# Shaping a nanobody against PqqD

The target is pyrroloquinoline quinone biosynthesis protein PqqD, from the Terrabacteria group.

Target sequence: MGWTRSSTPRLARGVRLRWDPGRGRHLLLLPERVVVLNETAGAILELCDGERPVSDVVREMEARYGARGIESDVLEFLERMNEEGWIT

Starting nanobody, numbered sequentially along the chain: QVQLVESGGGLVQAGGSLRLSCAASGFTFSTKNMHWYRQAPGKEREWVAAINAADGRTHYADSVKGRFTISRDNAKNTVYLQMNSLKPEDTAVYYCNVLLVSPDYNFYHYWGQGTQVTVSS

Structure prediction before any mutation:
Amino acid sequence: MGWTRSSTPRLARGVRLRWDPGRGRHLLLLPERVVVLNETAGAILELCDGERPVSDVVREMEARYGARGIESDVLEFLERMNEEGWIT
Amino acid sequence: QVQLVESGGGLVQAGGSLRLSCAASGFTFSTKNMHWYRQAPGKEREWVAAINAADGRTHYADSVKGRFTISRDNAKNTVYLQMNSLKPEDTAVYYCNVLLVSPDYNFYHYWGQGTQVTVSS
Repeated sequence: MGWTRSSTPRLARGVRLRWDPGRGRHLLLLPERVVVLNETAGAILELCDGERPVSDVVREMEARYGARGIESDVLEFLERMNEEGWIT
Repeated sequence: QVQLVESGGGLVQAGGSLRLSCAASGFTFSTKNMHWYRQAPGKEREWVAAINAADGRTHYADSVKGRFTISRDNAKNTVYLQMNSLKPEDTAVYYCNVLLVSPDYNFYHYWGQGTQVTVSS
């Protein structure tokens, strides 16, 4: 685990995030497949721009849910994406 | 499979107290943040409280702060909501919630069936 609240995640090379208006979902475009993301996963990855720290990603997601205390949930999601090589 | 089962709801007079429980299974409970939400008739579901697994910190919506206390018992895989000084505005179905990353790489809210709390004036 190397992710902290100050990390600035971005999509890895060859990985793209695209909005599909037909499904109303983000698609994660990988070299050899596509992952259909739900609204929460798509929102988090849309904020991964290489400049925004995780703490700001968390703040924006907390505002969306009207909730607090989700930092470790977001970090777990990002760690899973990093384990797959989809974010850096 | 993830299961969350709420209990402890009921009818109570304003100013009274209730304690809700949520029994959890299908994930490693001790490492996950747990949340309570509620939904009043005709309104959207709103967040009520959270308890973090790592540091035990608790968080509350402003409307319940000072009256509600969230707690957990990792030995019983159970999260609690102690509700004191209840008001008619607290009338709602209360839901236990956990947010997990699934094998399909999505980030899901998992919900229980809910338990009804009705506060009469």

All structures and binding outcomes here are computed, and none has been checked by experiment.

## The CDR loops

Q: The first step is N33S+N106D+F107P+H109N. Binder N33 hydrogen-bonds to target S72 and D73, N106 to the backbone of target V36 and N38, and H109 grazes target Y65. Binder F107 lies against target T40, A41, I44, D73 and F77. Is this a predicted upgrade or downgrade?

A: A downgrade, so the start remains the parent sequence, which changes only when a step improves on it. The binder shifts, D106 loses its hold and P107 only brushes target N38. Proline lacks the aromatic ring and backbone NH, which probably contributes.

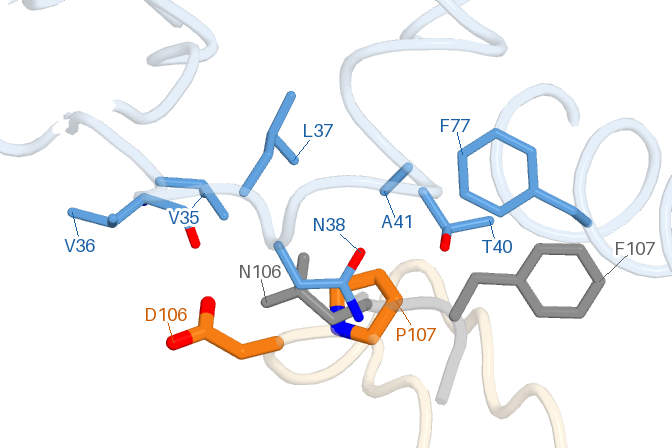
F107P and N106D near target V36, N38, T40 and F77, with old side chains gray, new ones orange and target residues blue. In every panel, a dashed line is a polar contact in that particular model; only those that persist from model to model count as bonds in the text.

Q: Next comes N33D+N52K. Binder N33 bonds to target S72 and D73, while N52 skims target G69. Is the modelled binder better, worse or equivalent?

A: Much worse, with no reliable placement on the target. Aspartate beside target D73 may be repelled, though the lysine could also be responsible.

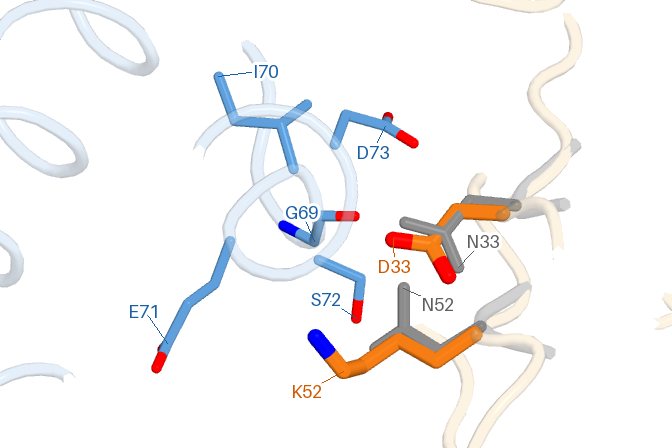
N33D and N52K beside target G69, S72 and D73.

Q: Consider Y105D+N106D+Y108S+H109R. Binder Y105 rests on target R80, M81, E84 and W86, N106 holds the target backbone, and Y108 and H109 make glancing contacts. Which way does predicted affinity move?

A: Steeply downward, and no convincing complex forms. Trading a broad ring for a short acid near target E84 plausibly costs both packing and charge compatibility.

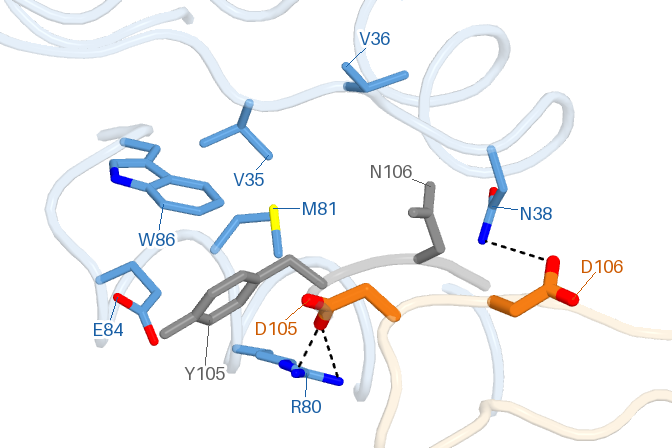
Y105D and N106D with target V36, N38, E84 and W86.

Q: Say we introduce V101P+S102A+Y108W+H109N. Binder V101 touches target F77 and R80, while S102, Y108 and H109 graze target R80, N38 and Y65, respectively. Gain, loss or no real change in predicted binding?

A: Loss. Binder A102 makes a backbone hydrogen bond to target R80, but P101 leaves target F77 for E76, and W108 and N109 add little. Giving up hydrophobic contact with F77 may be the cost.

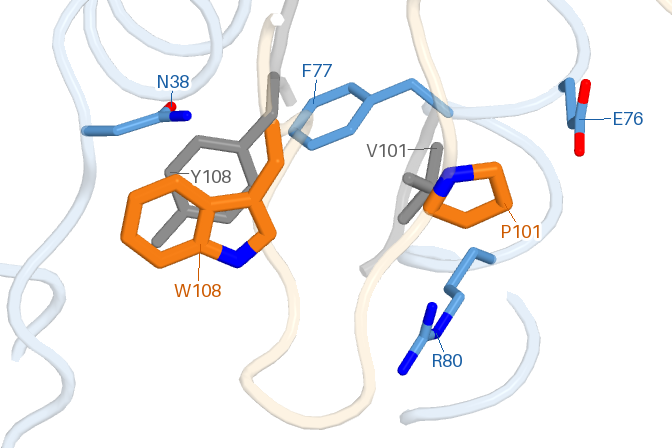
V101P and Y108W near target N38, E76, F77 and R80.

Q: In N52H+N106V, binder N52 starts at the edge of target G69, and N106 bonds to the backbone of target V36 and N38. Is recognition predicted to suffer?

A: Yes, severely; no dependable binding mode emerges. Valine's side chain cannot hydrogen-bond, a likely problem, although the histidine's effect is not separable.

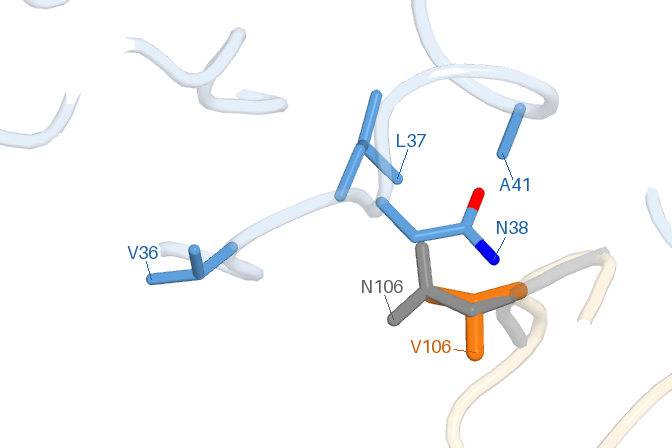
N106V beside target V36, L37 and N38.

## The helix bearing D73, E76 and F77

Q: Binder K32 forms a salt bridge with target E76, and L99 leans on target D73. How would you describe the predicted impact of K32F+L99N?

A: Strongly negative, with no trustworthy docking. Phenylalanine cannot pair with an acid, and asparagine offers less nonpolar surface than leucine, so either swap could matter.

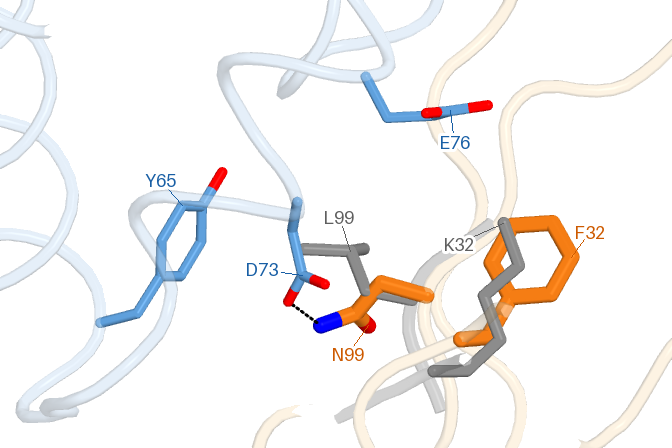
L99N and K32F near target Y65, D73 and E76.

Q: Is H59S+L99R an expected upgrade or downgrade? Binder H59 lies against target R68 and G69, and L99 against target D73.

A: A large downgrade, leaving the binder's position uncertain. Arginine looks attractive near an acid, but it may not fit here, and serine probably loses the histidine's packing.

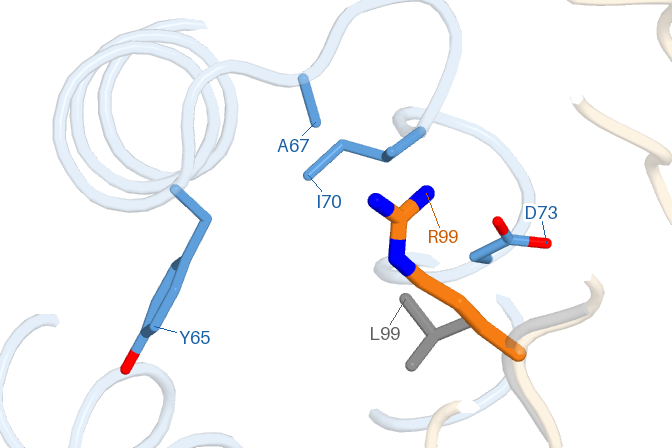
L99R with target Y65, I70 and D73.

Q: Evaluate N33S+V101Y, where binder N33 bonds to target S72 and D73, and V101 touches target F77 and R80. Is the predicted binder better, worse or equivalent?

A: Better, and both swaps enter the parent sequence. Binder Y101 covers target F77 and R80 and also reaches M81, while S33 keeps only its bond to target S72. Binder Y105 gains target V35 but loses its hydrogen bond to target E84. The larger ring at 101 probably fills the helix surface better.

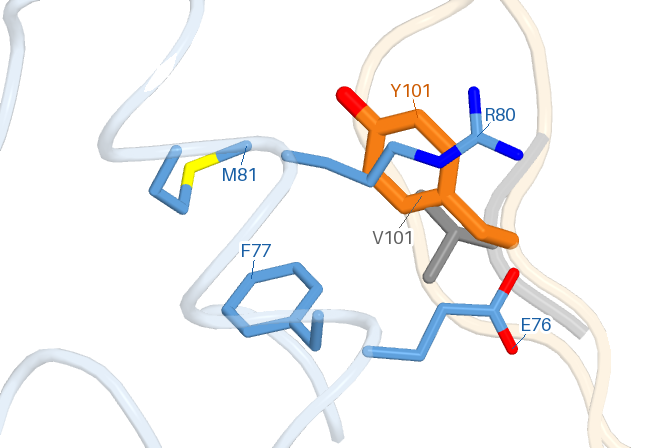
V101Y against target F77, R80 and M81.

## Around target N38

Q: This step is N106D+Y108N. Binder N106 bonds to the backbone of target V36 and N38, and Y108 brushes N38. Where does predicted affinity go?

A: Sharply down. Binder N108 gains a hydrogen bond to target N38, but D106 loses target V36 and L37. Asparagine's side chain both donates and accepts hydrogen bonds, whereas charged aspartate only accepts, which may explain the drop.

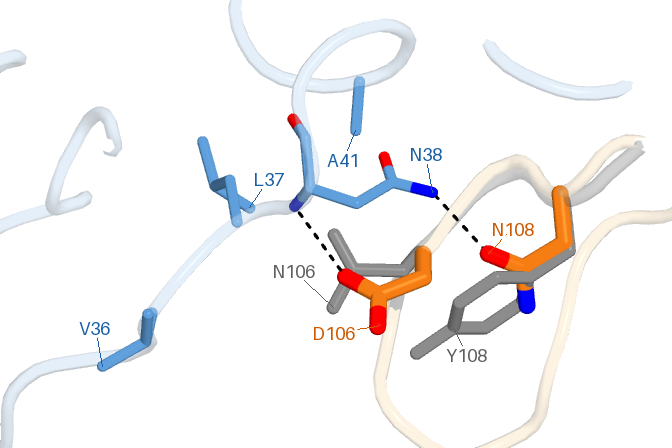
N106D and Y108N near target V36, L37 and N38.

Q: Suppose we make N106D+F107L. Binder N106 holds the target backbone, while F107 contacts target T40, I44, D73 and F77. Should we expect gain, loss or no real change?

A: A heavy loss. Binder D106 again misses the bond to target V36. The smaller L107 retains target T40, F77 and a backbone bond to N38, but drops I44 and D73. The shared aspartate is the likelier cause.

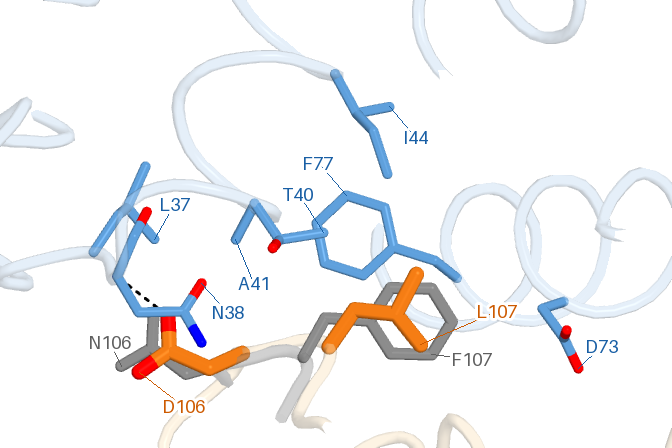
F107L and N106D with target N38, T40, I44 and F77.

Q: Does Y105W+N106F compromise predicted recognition? Binder Y105 now rests on target V35, E84 and W86, and N106 bonds to the V36 and N38 backbone.

A: Yes, badly, and no credible complex results. Larger rings may crowd this site, and phenylalanine cannot replace the amide's hydrogen bonds.

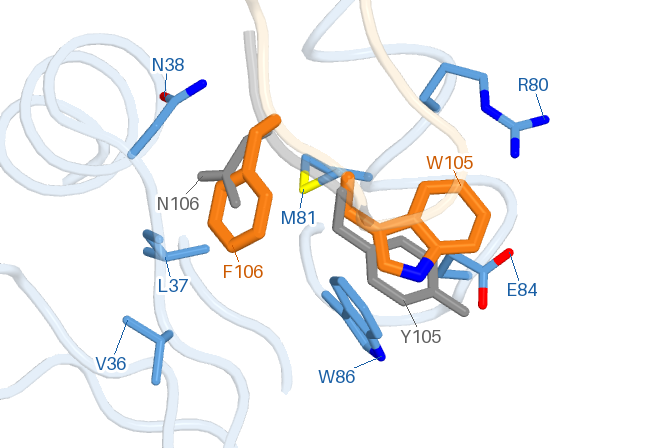
Y105W and N106F near target V36, N38, E84 and W86.

Q: What is the predicted impact of K32R+F107L? Binder K32 pairs with target E76, and F107 contacts target T40, I44, D73 and F77.

A: Positive, and both swaps join the parent sequence. Binder R32 bridges to target D73 as well as E76, while L107 keeps target T40, F77 and the N38 backbone bond. Arginine's broad charged group may suit the acidic patch. Leucine is evidently tolerated, casting more suspicion on N106D earlier.

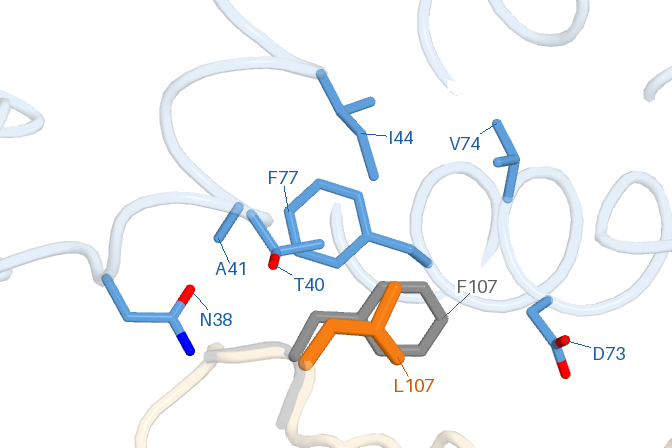
F107L among target N38, T40, I44 and F77.

Q: Take R32Y+H59Q+N106Y+H109Y. Binder R32 pairs with target D73 and E76, H59 touches target R68 and G69, N106 holds the target backbone, and H109 skims target Y65. Predicted upgrade or downgrade?

A: A major downgrade, without a reliable binding mode. Removing the positive charge and the amide together probably undermines both sites.

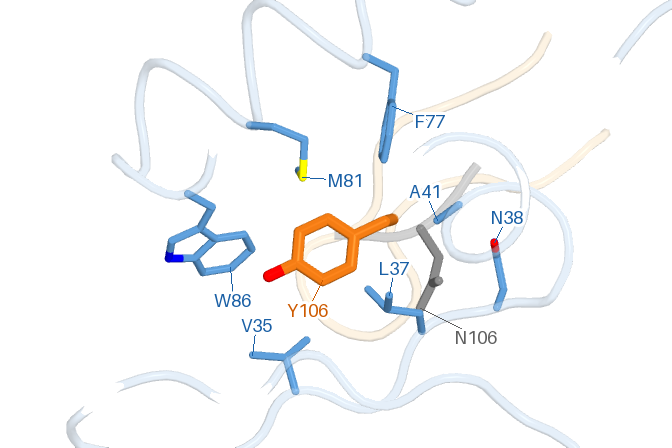
N106Y near target V35, L37, N38 and W86.

## The G69 loop and the adjoining helix

Q: In T31R+S33N, binder T31 has no lasting target contact, and S33 bonds to target S72. Is the modelled binder better, worse or equivalent?

A: About equivalent, so the parent sequence stands. Binder R31 stays unengaged, N33 bonds to target S72, D73 and the G69 backbone, and N52 also bonds to that backbone. These extra contacts bring no clear benefit, hinting that V101Y drove the earlier gain.

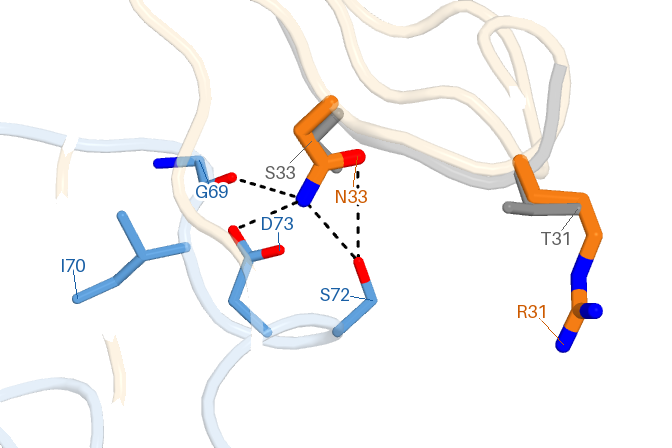
S33N and T31R with target G69, S72 and D73.

Q: Binder H59 touches target R68 and G69, and Y101 covers target F77, R80 and M81. Which way does H59Q+Y101E shift predicted affinity?

A: Far downward. Binder Q59 keeps target R68 and bonds to the G69 backbone, but E101 loses the ring's packing and sits near target E76. Lost hydrophobic contact and repulsion between acids are the likely reasons.

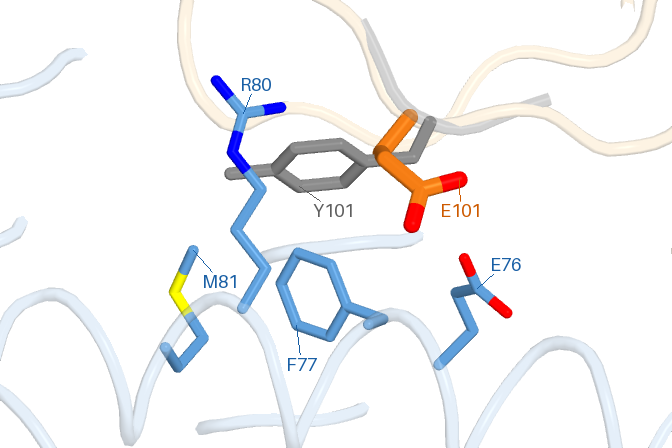
Y101E near target E76, F77, R80 and M81.

Q: Say we try R32Y+S33Y+Y108Q+H109W. Binder R32 pairs with target D73 and E76, S33 bonds to target S72, and Y108 and H109 graze target N38 and Y65. Gain, loss or no real change in modelled binding?

A: A large loss, with no convincing placement. Tyrosine removes the charge at 32 and may be too bulky at 33.

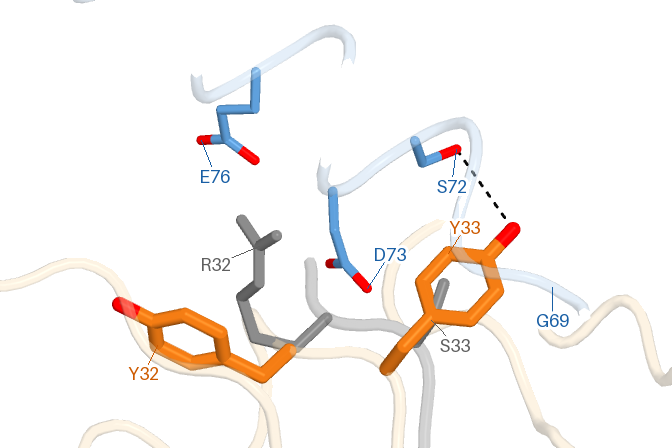
S33Y and R32Y beside target S72, D73 and E76.

Q: Does T31R+S33N+N52L+Y108N compromise predicted recognition? Binder T31 is unengaged, S33 bonds to target S72, and N52 and Y108 lightly touch target G69 and N38.

A: No, it improves, and all these swaps enter the parent sequence. Binder L52 settles against target G69, N108 hydrogen-bonds to target N38, and N33 bonds to target G69, S72 and D73. Binder W47, H59 and Y105 also gain contacts with target G66, R68 and R33, respectively, though H59 leaves G69. Since T31R+S33N alone is neutral, the benefit probably involves leucine's packing, the new amide bond at 108, or both.

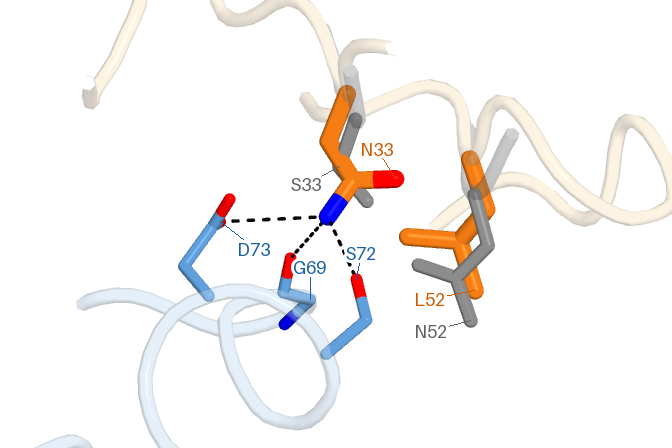
S33N and N52L with target G69, S72 and D73.

Q: Now consider L99Y+Y101R+L107F+N108W. Binder L99 touches target D73, Y101 covers target F77, R80 and M81, L107 meets target T40 and F77, and N108 bonds to target N38. What is the expected impact?

A: Strongly negative. Binder Y99 and F107 widen their contacts, but R101 abandons target F77 and M81 and sits beside the like-charged target R80. Binder W108 touches target N38 without a hydrogen bond, and bonds to target G69, R68 and R33 disappear. These losses and the repulsion seem to outweigh the added packing.

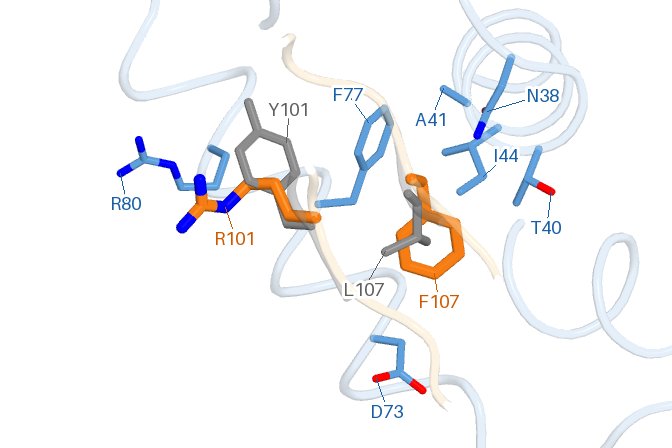
L107F and Y101R near target T40, I44, F77 and R80.

Q: Is Y101L+N106G+L107M+H109P a predicted upgrade or downgrade? Binder Y101 covers target F77, R80 and M81, N106 holds the target backbone, L107 meets target T40 and F77, and H109 grazes T40.

A: A steep downgrade, with no dependable complex. The ring and the amide both go, and glycine and proline may also reshape the CDR3 loop.

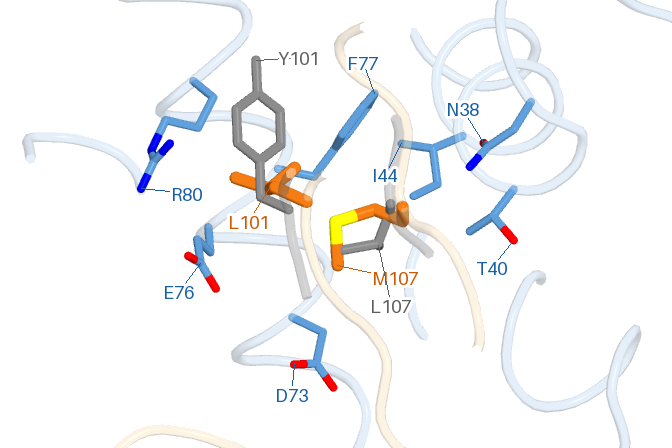
L107M and Y101L with target N38, T40, F77 and R80.

## The whole interface

The best design carries T31R+K32R+N52L+V101Y+F107L+Y108N, with N33 restored. It is predicted to bind far better than the start, with a confidently modelled interface.

Final sequence: QVQLVESGGGLVQAGGSLRLSCAASGFTFSRRNMHWYRQAPGKEREWVAAILAADGRTHYADSVKGRFTISRDNAKNTVYLQMNSLKPEDTAVYYCNVLLYSPDYNLNHYWGQGTQVTVSS

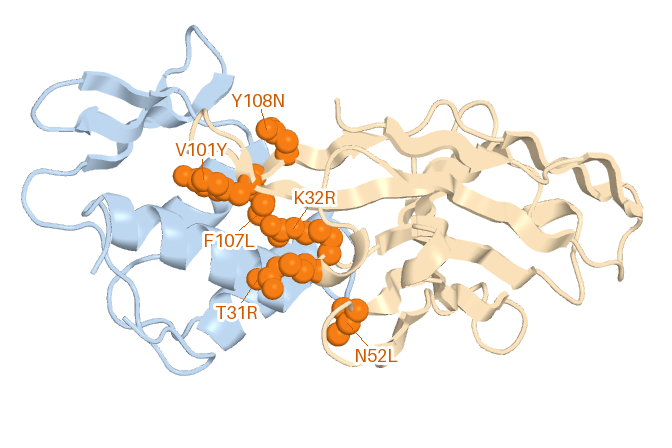
The whole final complex, with the target pale blue, the binder pale orange and side chains that differ from the start as orange spheres.

The predictions favor asparagine at binder 106, hydrogen-bonded to the backbone of target V36 and N38. Every variant replacing it fares worse, although none changes it alone. Nearby, they favor tyrosine at binder 105 against target V35, E84 and W86, leucine or phenylalanine at 107 against target T40 and F77, and asparagine at 108 as a partner for target N38.

Along the target helix, they favor tyrosine at binder 101 over F77, R80 and M81, a positive residue at 32 facing E76, a small polar residue at 33 beside S72, and leucine at 99 against D73. Binder W47, L52 and H59 cover the target loop from G66 to G69, while R31 has no evident role.

The predictions disfavor variants with acids at binder 33, 105 or 106, either charge at 101, or aromatic rings at 32, 33 or 106. Extra contacts appear to help only when the backbone hydrogen bonds and charge pairing survive.